Student: Which two sequences do we start from?

Tutor: The target is a C40 family peptidase from Streptomycetaceae, possibly one domain of it.
Target: YKRQPKGPGLGFCDRANGYAGGRCVASSTTGFDCSSLVQYGYWPTVQLPRTAAAQYNATSRRPVARGALKPGDLVFWSNRSGAIYHVGLYAGQSRILHAPKTGRDIRVEPIDTAMPAADYHGATRP
The binder is an antibody Fv, heavy chain then light chain.
Starting binder: VH: EVQLLESGGGLVQPGGSLRLSCAASGFFFNIFRMSWVRQAPGKGLEWVSTIPAFTGTTYDAESVKGRFTISRDNSKNTLYLQMNSLRAEDTAVYYCAKDLIIDDISRGSGDGPPWGQGTLVTVSS VL: QSALTQPRSVSGSPGQSVTISCTGTRSDVGGLDFVSWYQQHPGKAPKVIIYDVSKRPSGVPDRFSGSKSGNTASLTISGLQAEDEADYYCSALADVKMLFGGGTKVTVL

Backbone model:
Amino acid sequence: YKRQPKGPGLGFCDRANGYAGGRCVASSTTGFDCSSLVQYGYWPTVQLPRTAAAQYNATSRRPVARGALKPGDLVFWSNRSGAIYHVGLYAGQSRILHAPKTGRDIRVEPIDTAMPAADYHGATRP
Amino acid sequence: EVQLLESGGGLVQPGGSLRLSCAASGFFFNIFRMSWVRQAPGKGLEWVSTIPAFTGTTYDAESVKGRFTISRDNSKNTLYLQMNSLRAEDTAVYYCAKDLIIDDISRGSGDGPPWGQGTLVTVSS
Amino acid sequence: QSALTQPRSVSGSPGQSVTISCTGTRSDVGGLDFVSWYQQHPGKAPKVIIYDVSKRPSGVPDRFSGSKSGNTASLTISGLQAEDEADYYCSALADVKMLFGGGTKVTVL
């Protein structure tokens, strides 16, 4: 398996994750980006990979239809080329728990407005 | 605002059982890891048990493992602690504690949440 | 036994500063994760005064400050006042466990 943070928080930088102002701040910052928040939500019982795309790949054989979402399901958004760029935790009541940007406040928002609705990719159950 | 209200404490004989409850309000209970912490008279704080938000696995301190069971009911915003086979050393004030690692922006996430006021459990013959 | 070591007591005169240390005693507690500080007056429930190393809840005076260096976290109370006389506990995460220090009694002279 890929390297995992030992406890809650960012842990390490990967691609665009863990950066502020172009500089890796993961080891010096308490808080979350989108995929490290998901890691925390399942830590330590289920060890999920560091990045949103890797989390999708690790869980994609258990897809969840939009109408069958349950709290804890992973919800993904992708860009026009199909690359996964964001993930959050379904919190129930059509709401998503997510960290919209590295070091930014965690939010519980309506799933339809948390990220661009056209970018909705799908959901999985780890 | 965040509120946590513990109840269910009381006087019980060794070997007896009690069930503690913690009523939560003012925050989105479902997304938070919740814990019980206790304080014996004249002693410091001791972690008892933790239940994660999204998984079924719970975690207990060695001193209570096999005797205490933490659980939650998200539909009632309530945390529970079932205490069995109670011993004199379990005598303590029991506090319900909300996870501080996730700041819930929708509830003024810059503030630390309160602990509850506690409920006293006395185990005595 | 406490996995986090605090001094048993510290004292200071009104207006002075006092610092309480909190040191991890186990090798696996390295950089202390998510340090919190609790204030407890006699007969009262503990109150969170610092969380996540240095963050202060609303209503906590800014004379309370927290920091961390390596395996040691510190709580500093500047401008010491009589109401600051209390027991203070540090807490940190070790995996799923909440670790607590043994507590420090602050006495205002």
Residues are numbered sequentially along each chain.

Student: What does the site look like?

Tutor: It has a greasy patch on the target, with A91, L97 and V108, where heavy-chain F28, I31 and F54 gather. Beside it lie target Y40 and the loop W43, P44 and T45. Heavy-chain R33, D99 and I101 meet Y40, while the light chain sits near W43, P44 and target K6. Every structure here, and every gain, loss or tie, is a computed estimate, not a measurement.

Student: Will the target be bound less tightly after heavy-chain R33M/D103Y with light-chain D95W?

Tutor: Yes, less tightly, by prediction, so the start remains the running best. Heavy-chain R33 lies against target Y40 and hydrogen-bonds to the backbone of W43; M33 only grazes Y40. Light-chain W95 gains contact with target Q4 and P44, while Y103 finds no lasting partner. Methionine cannot replace arginine's charged hydrogen bonding, which may contribute, but the three substitutions are not separated.

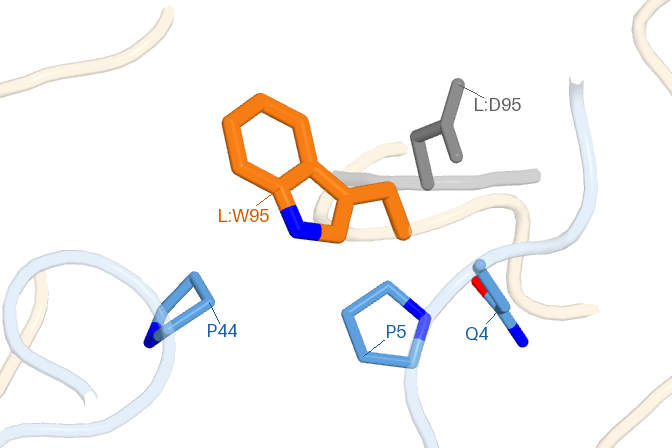
Light-chain D95W, old side chain gray and new one orange, near target Q4, P5 and P44 in blue. The close-ups each come from a single predicted structure, whose polar contacts are dashed; a bond that most other predictions lack is treated as absent in the text.

Student: If you tried heavy-chain I101V alone, what outcome for binding would you anticipate?

Tutor: A predicted improvement, so V101 enters the running best. I101 touches target P8, F32 and Y40; V101 keeps F32 and Y40 but gives up P8. A lost contact doesn't explain a gain. Perhaps the smaller side chain simply fits more comfortably in this greasy spot.

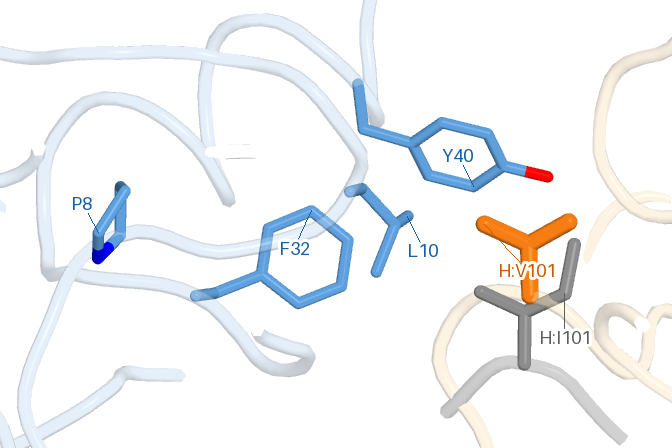
Heavy-chain I101V, near target P8, L10, F32 and Y40.

Student: Is binding lost with heavy-chain N30T/I31E/S106K?

Tutor: Yes, predicted binding declines sharply, and the running best stands. Before, N30 hydrogen-bonds to the backbone of target A91, I31 rests on A91 and L97, and S106 has no stable contact. The new complex isn't placed reliably enough to read its contacts. A likely factor is glutamate's charge in a greasy patch, though the substitutions came together.

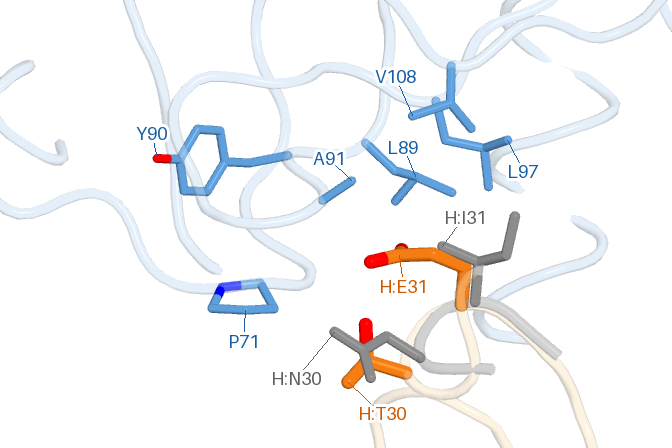
Heavy-chain N30T and I31E, near target P71, L89, Y90, A91, L97 and V108.

Student: Will the target be bound less tightly after light-chain G31R?

Tutor: No, about equally tightly, by prediction, and the substitution isn't carried forward. Neither G31 nor R31 holds a target contact, which fits a tie. The modelled pose does move a little: light-chain F34 reaches Y40 and L93 reaches W43, while heavy-chain R33 no longer lies against Y40.

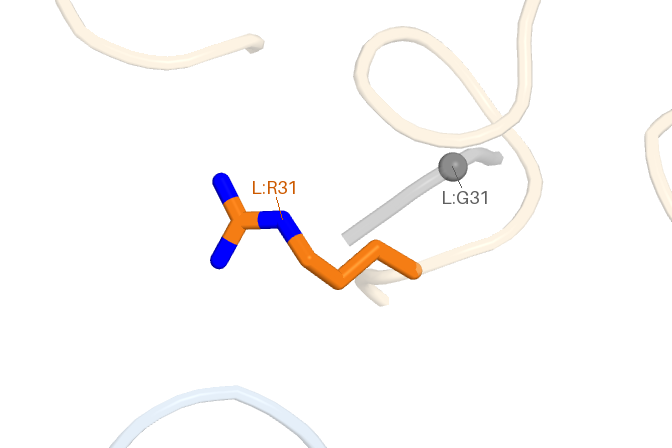
Light-chain G31R, with no target residue close enough to be drawn.

Student: If you tried heavy-chain I31F/V101A/D103S, what would you anticipate?

Tutor: A large predicted decline, so the running best is unchanged. F31 keeps L97 but loses A91, and A101 keeps Y40 but loses F32. Position 103 touches nothing before or after. Alanine probably offers too little greasy surface at 101, but F31 may be equally to blame.

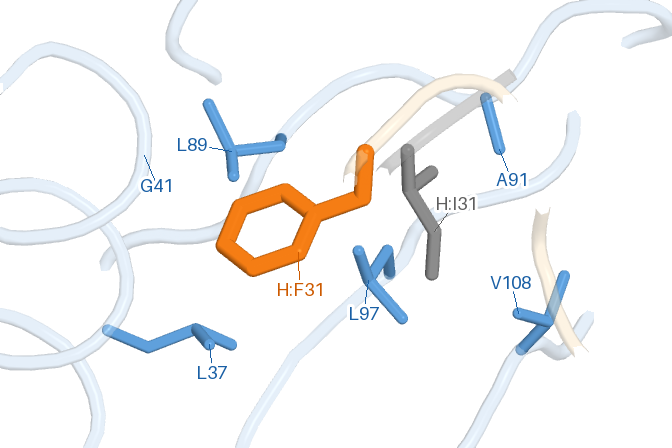
Heavy-chain I31F, near target L37, G41, L89, A91, L97 and V108.

Student: Is binding lost with heavy-chain I105P?

Tutor: No, it's essentially preserved in the prediction, though with no gain the running best keeps I105. In the running best I105 has no steady contact; P105 settles against target D105, while F28 lets go of Q93. The small trade is consistent with a tie.

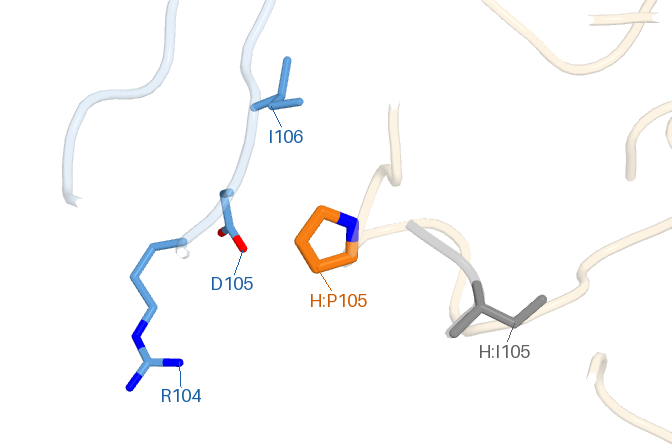
Heavy-chain I105P, near target R104, D105 and I106.

Student: Will the target be bound less tightly after heavy-chain R33D/V101T with light-chain A94D?

Tutor: Yes, far less tightly, by prediction; nothing is carried forward. R33's contacts with Y40 and W43 vanish, and D33 instead pairs with target R3 in a different overall pose. T101 leaves F32 and Y40 and only brushes K2 and R3. Light-chain position 94 has no steady contact either way. Reversing the charge at 33 plausibly favors the new partner, but the combination hides each share.

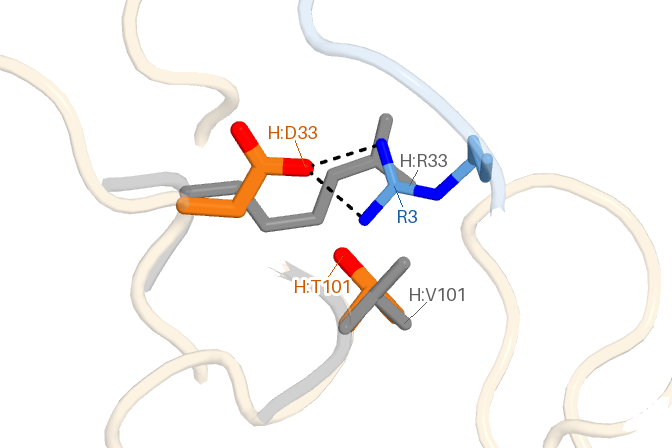
Heavy-chain R33D and V101T, near target R3.

Student: If you tried heavy-chain N30D/T55S with light-chain D95S, what outcome would you anticipate?

Tutor: A large decline is predicted, and the running best holds. D30 loses N30's hydrogen bond to the A91 backbone. S55 still meets T45, now with a hydrogen bond, but drops Y42. Light-chain D95 hydrogen-bonds to W43 and lies against P44; S95 hardly reaches either. Weaker polar anchoring is a reasonable inference, with no single culprit.

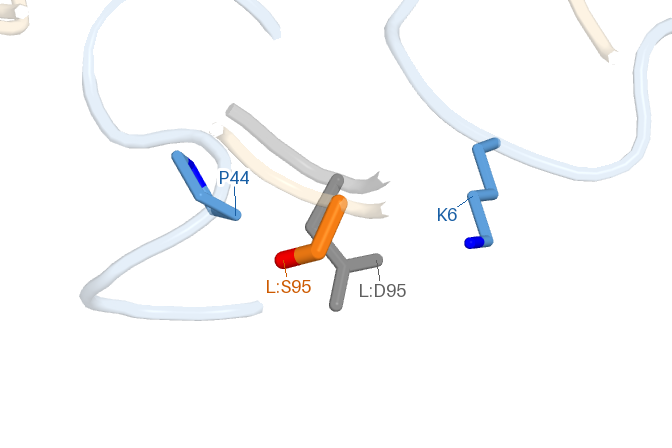
Light-chain D95S, near target K6 and P44.

Student: Is binding lost with heavy-chain D99N and light-chain D95K/V96F?

Tutor: Yes, predicted binding falls steeply, so the running best stays. N99 keeps the hydrogen bond to Y40 but not the packing. K95 loses the bond to W43, and F96 still rests on P44. Putting a positive charge near target K6 is probably unhelpful, but the loss belongs to the set.

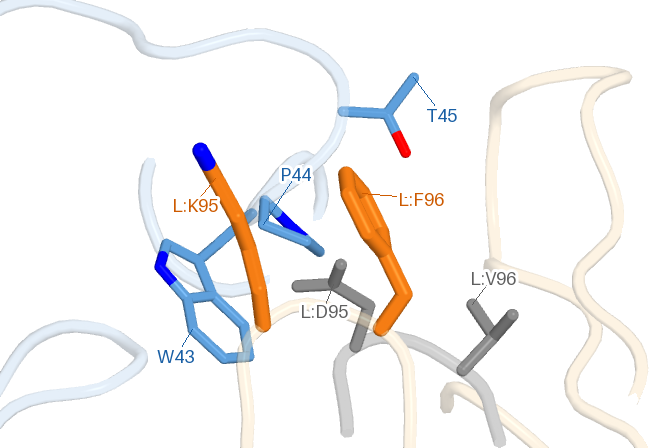
Light-chain D95K and V96F, near target W43, P44 and T45.

Student: Will the target be bound less tightly after heavy-chain I31L/T55V/D99K?

Tutor: Yes, much less tightly, by prediction, and the running best is kept. The positions changed had met A91 and L97 (I31), Y42 and T45 (T55), and Y40 (D99). The new placement is too uncertain to say what replaces those contacts. Swapping a negative charge for a positive one at 99 may hurt, but that can't be isolated.

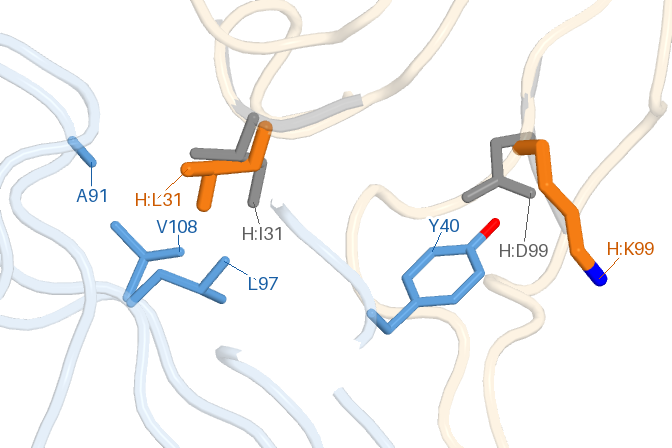
Heavy-chain I31L and D99K, near target Y40, A91, L97 and V108.

Student: If you tried heavy-chain I31L/V101I with light-chain G31D, what would you anticipate?

Tutor: A predicted decline, leaving V101 in the running best. Here the contacts at the changed positions explain little: L31 still meets A91 and L97, I101 still meets F32 and Y40, and D31 touches nothing, like G31. Elsewhere, F28 loses Q93 and T55 loses Y42 as the pose shifts.

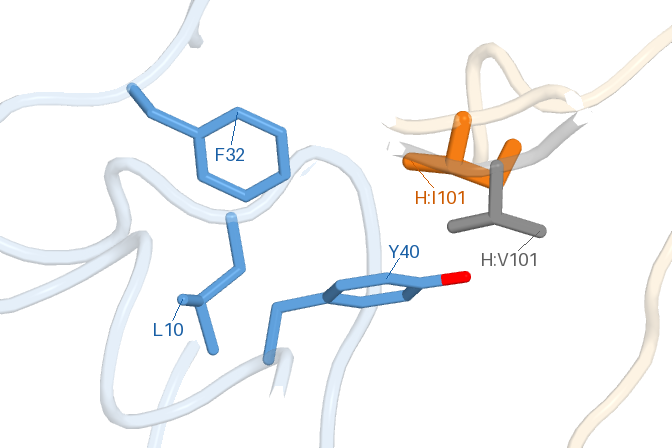
Heavy-chain V101I, near target L10, F32 and Y40.

Student: Is binding lost with heavy-chain R33I/D104G and light-chain D95I?

Tutor: Yes, a large loss is predicted, and the running best survives. I33 touches nothing where R33 had held Y40 and W43. Light-chain I95 keeps P44 but cannot hydrogen-bond to W43 through its side chain. Position 104 is out of contact throughout. Losing polar groups at both 33 and 95 is a plausible cause, though neither is tested alone.

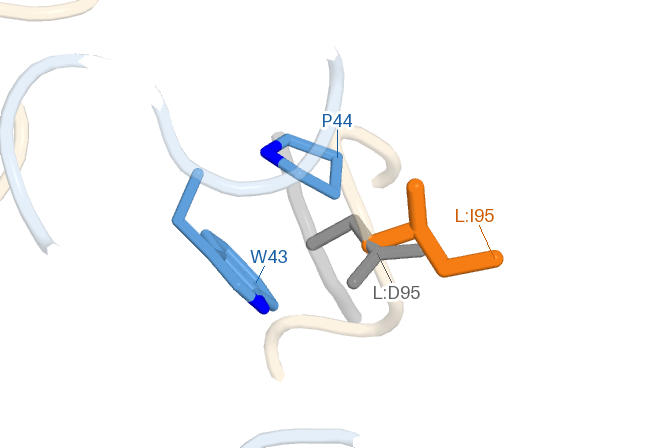
Light-chain D95I, near target W43 and P44.

Student: If you tried heavy-chain T57S/D99E with light-chain G31R, what outcome for binding would you anticipate?

Tutor: An improvement, by prediction, so all three join V101 in the running best. S57 now rests on T45, which T57 only grazed. E99 keeps both the hydrogen bond and the packing at Y40, and R31 still touches nothing. Nearby, R33 and light-chain L32 gain W43, while F54 swaps Y42 for L97. This step alone can't divide the credit.

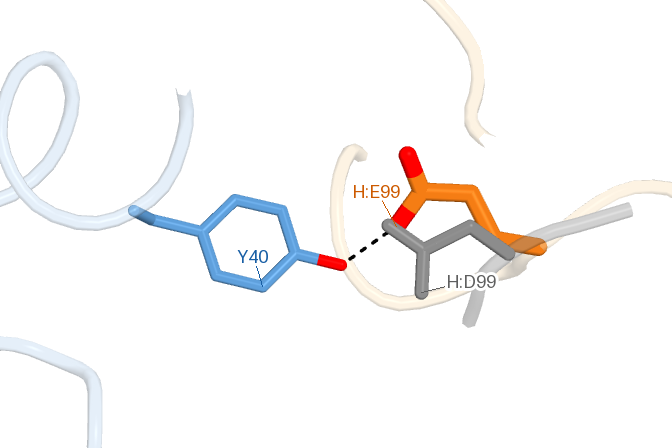
Heavy-chain D99E, near target Y40.

Student: Does E99 matter, then? Will the target be bound less tightly after heavy-chain E99D?

Tutor: Yes, far less tightly, by prediction, so E99 stays. This isolates the residue: same charge, shorter side chain. D99 still bonds to and packs against Y40, so the direct contacts don't show why. Around it, R33 loses its packing on Y40, F54 loses L97, and light-chain D95 loses its bond to W43. Glutamate's extra length may suit this arrangement better.

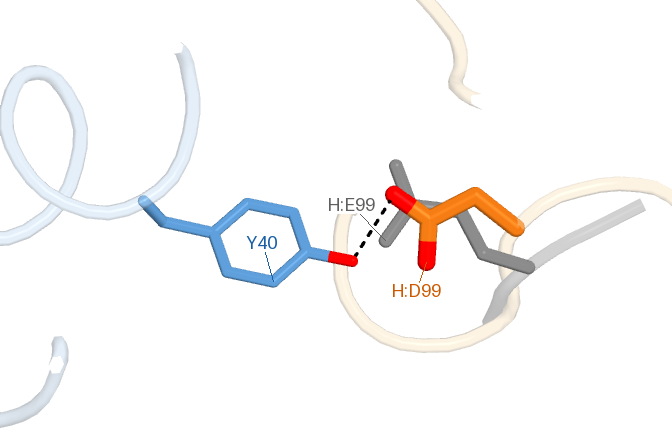
Heavy-chain E99D, near target Y40.

Student: Is binding lost with heavy-chain S57T?

Tutor: No, it's about the same in the prediction, and the running best keeps S57. T57 just skims T45, where S57 rests on it. That contact seems to count for little, so S57 is unlikely to account for much of the earlier gain.

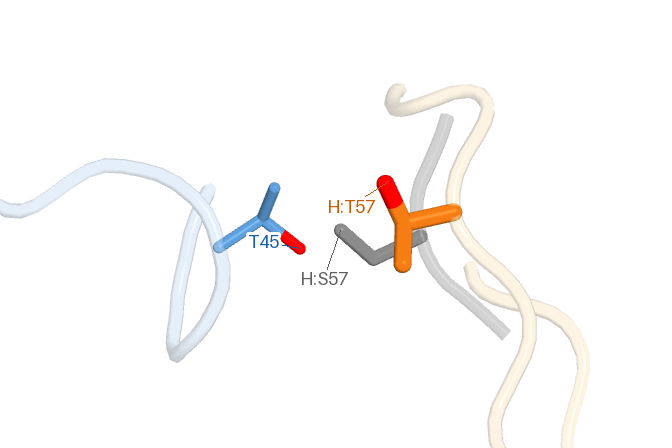
Heavy-chain S57T, near target T45.

Student: If you tried heavy-chain I31L on its own, what would you anticipate?

Tutor: A large predicted decline, so I31 stays in the running best. L31 still meets A91 and L97, but F28 loses A91 and Q93, and F54 trades L97 for Y42. Leucine is just as greasy, so shape rather than greasiness is the likelier issue.

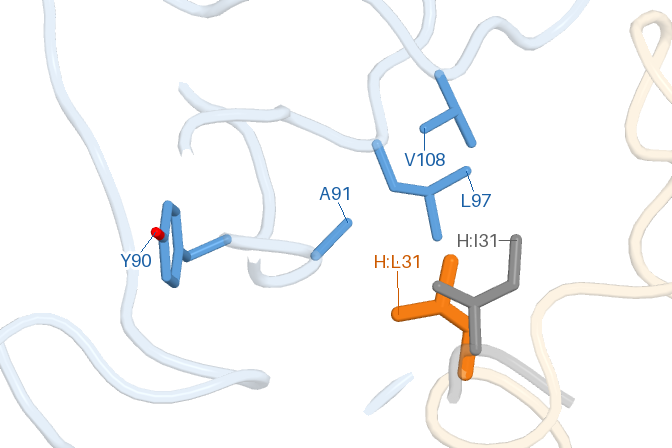
Heavy-chain I31L, near target Y90, A91, L97 and V108.

Student: Is binding lost with heavy-chain F28L/E99G/V101P?

Tutor: Yes, a steep loss is predicted, and the running best is unchanged. L28 leaves A91, Q93 and V108 for R95, while G99 and P101 touch nothing. R33 also loses its contacts with Y40 and its packing on W43. Glycine has no side chain to replace glutamate's, a probable contributor among three.

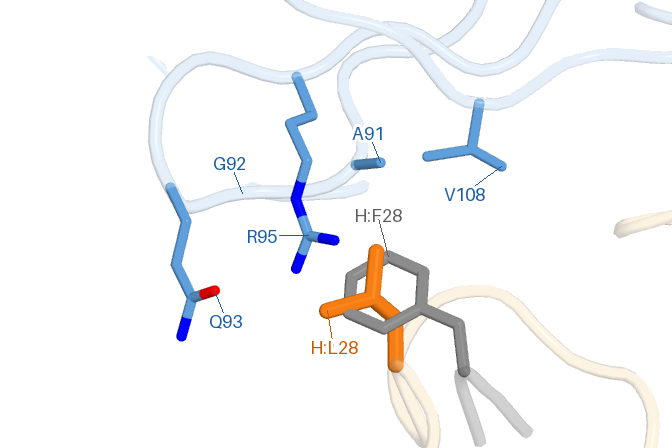
Heavy-chain F28L, near target A91, G92, Q93, R95 and V108.

Student: Which design is best overall?

Tutor: The one with heavy-chain T57S/D99E/I101V and light-chain G31R, predicted to bind far better than the start, in a pose modelled with moderate confidence.
Final binder: VH: EVQLLESGGGLVQPGGSLRLSCAASGFFFNIFRMSWVRQAPGKGLEWVSTIPAFTGSTYDAESVKGRFTISRDNSKNTLYLQMNSLRAEDTAVYYCAKELVIDDISRGSGDGPPWGQGTLVTVSS VL: QSALTQPRSVSGSPGQSVTISCTGTRSDVGRLDFVSWYQQHPGKAPKVIIYDVSKRPSGVPDRFSGSKSGNTASLTISGLQAEDEADYYCSALADVKMLFGGGTKVTVL

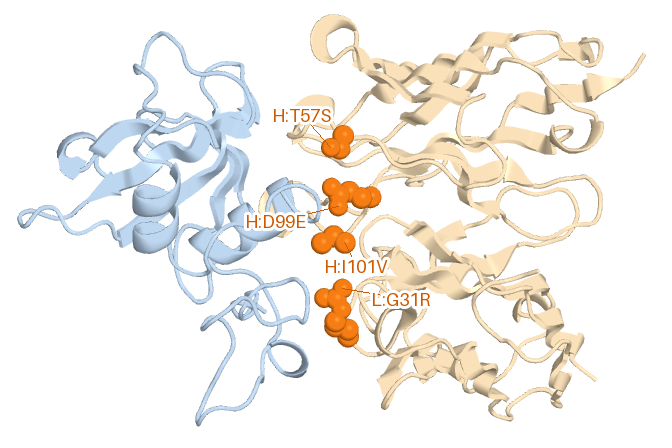
The whole final complex, target pale blue and binder pale orange, with the side chains that differ from the start as orange spheres.

Student: What does this target want from a binder?

Tutor: The predictions favor these choices. At heavy-chain 31, keep isoleucine against A91 and L97: leucine alone costs a lot, and phenylalanine and glutamate appear only in losing combinations. At 99, glutamate suits Y40; aspartate alone is far worse in the final background, and asparagine, lysine and glycine fare badly in mixtures. At 101, a mid-sized greasy residue works, with valine better than isoleucine; alanine, threonine and proline all sit in losing sets.

Student: And the less certain positions?

Tutor: Keep arginine at heavy-chain 33, where it holds Y40 and W43. Methionine, aspartate and isoleucine all accompany losses, though never alone. Light-chain D95, which bonds to W43, has a similar record with tryptophan, serine, lysine and isoleucine. F28 over the greasy patch, N30 at the A91 backbone and T55 beside Y42 and T45 also look worth keeping, on mixed evidence only.

Student: Where is there freedom, and what should be avoided?

Tutor: Heavy-chain 57 accepts serine or threonine, 105 accepts proline in the earlier background, and light-chain 31 accepts arginine there too. Avoid placing charge in the greasy patch, removing the polar groups that hold Y40 and W43, or assuming that a similar residue is a safe swap: I31L and E99D both keep their direct contacts and are still predicted to bind far worse.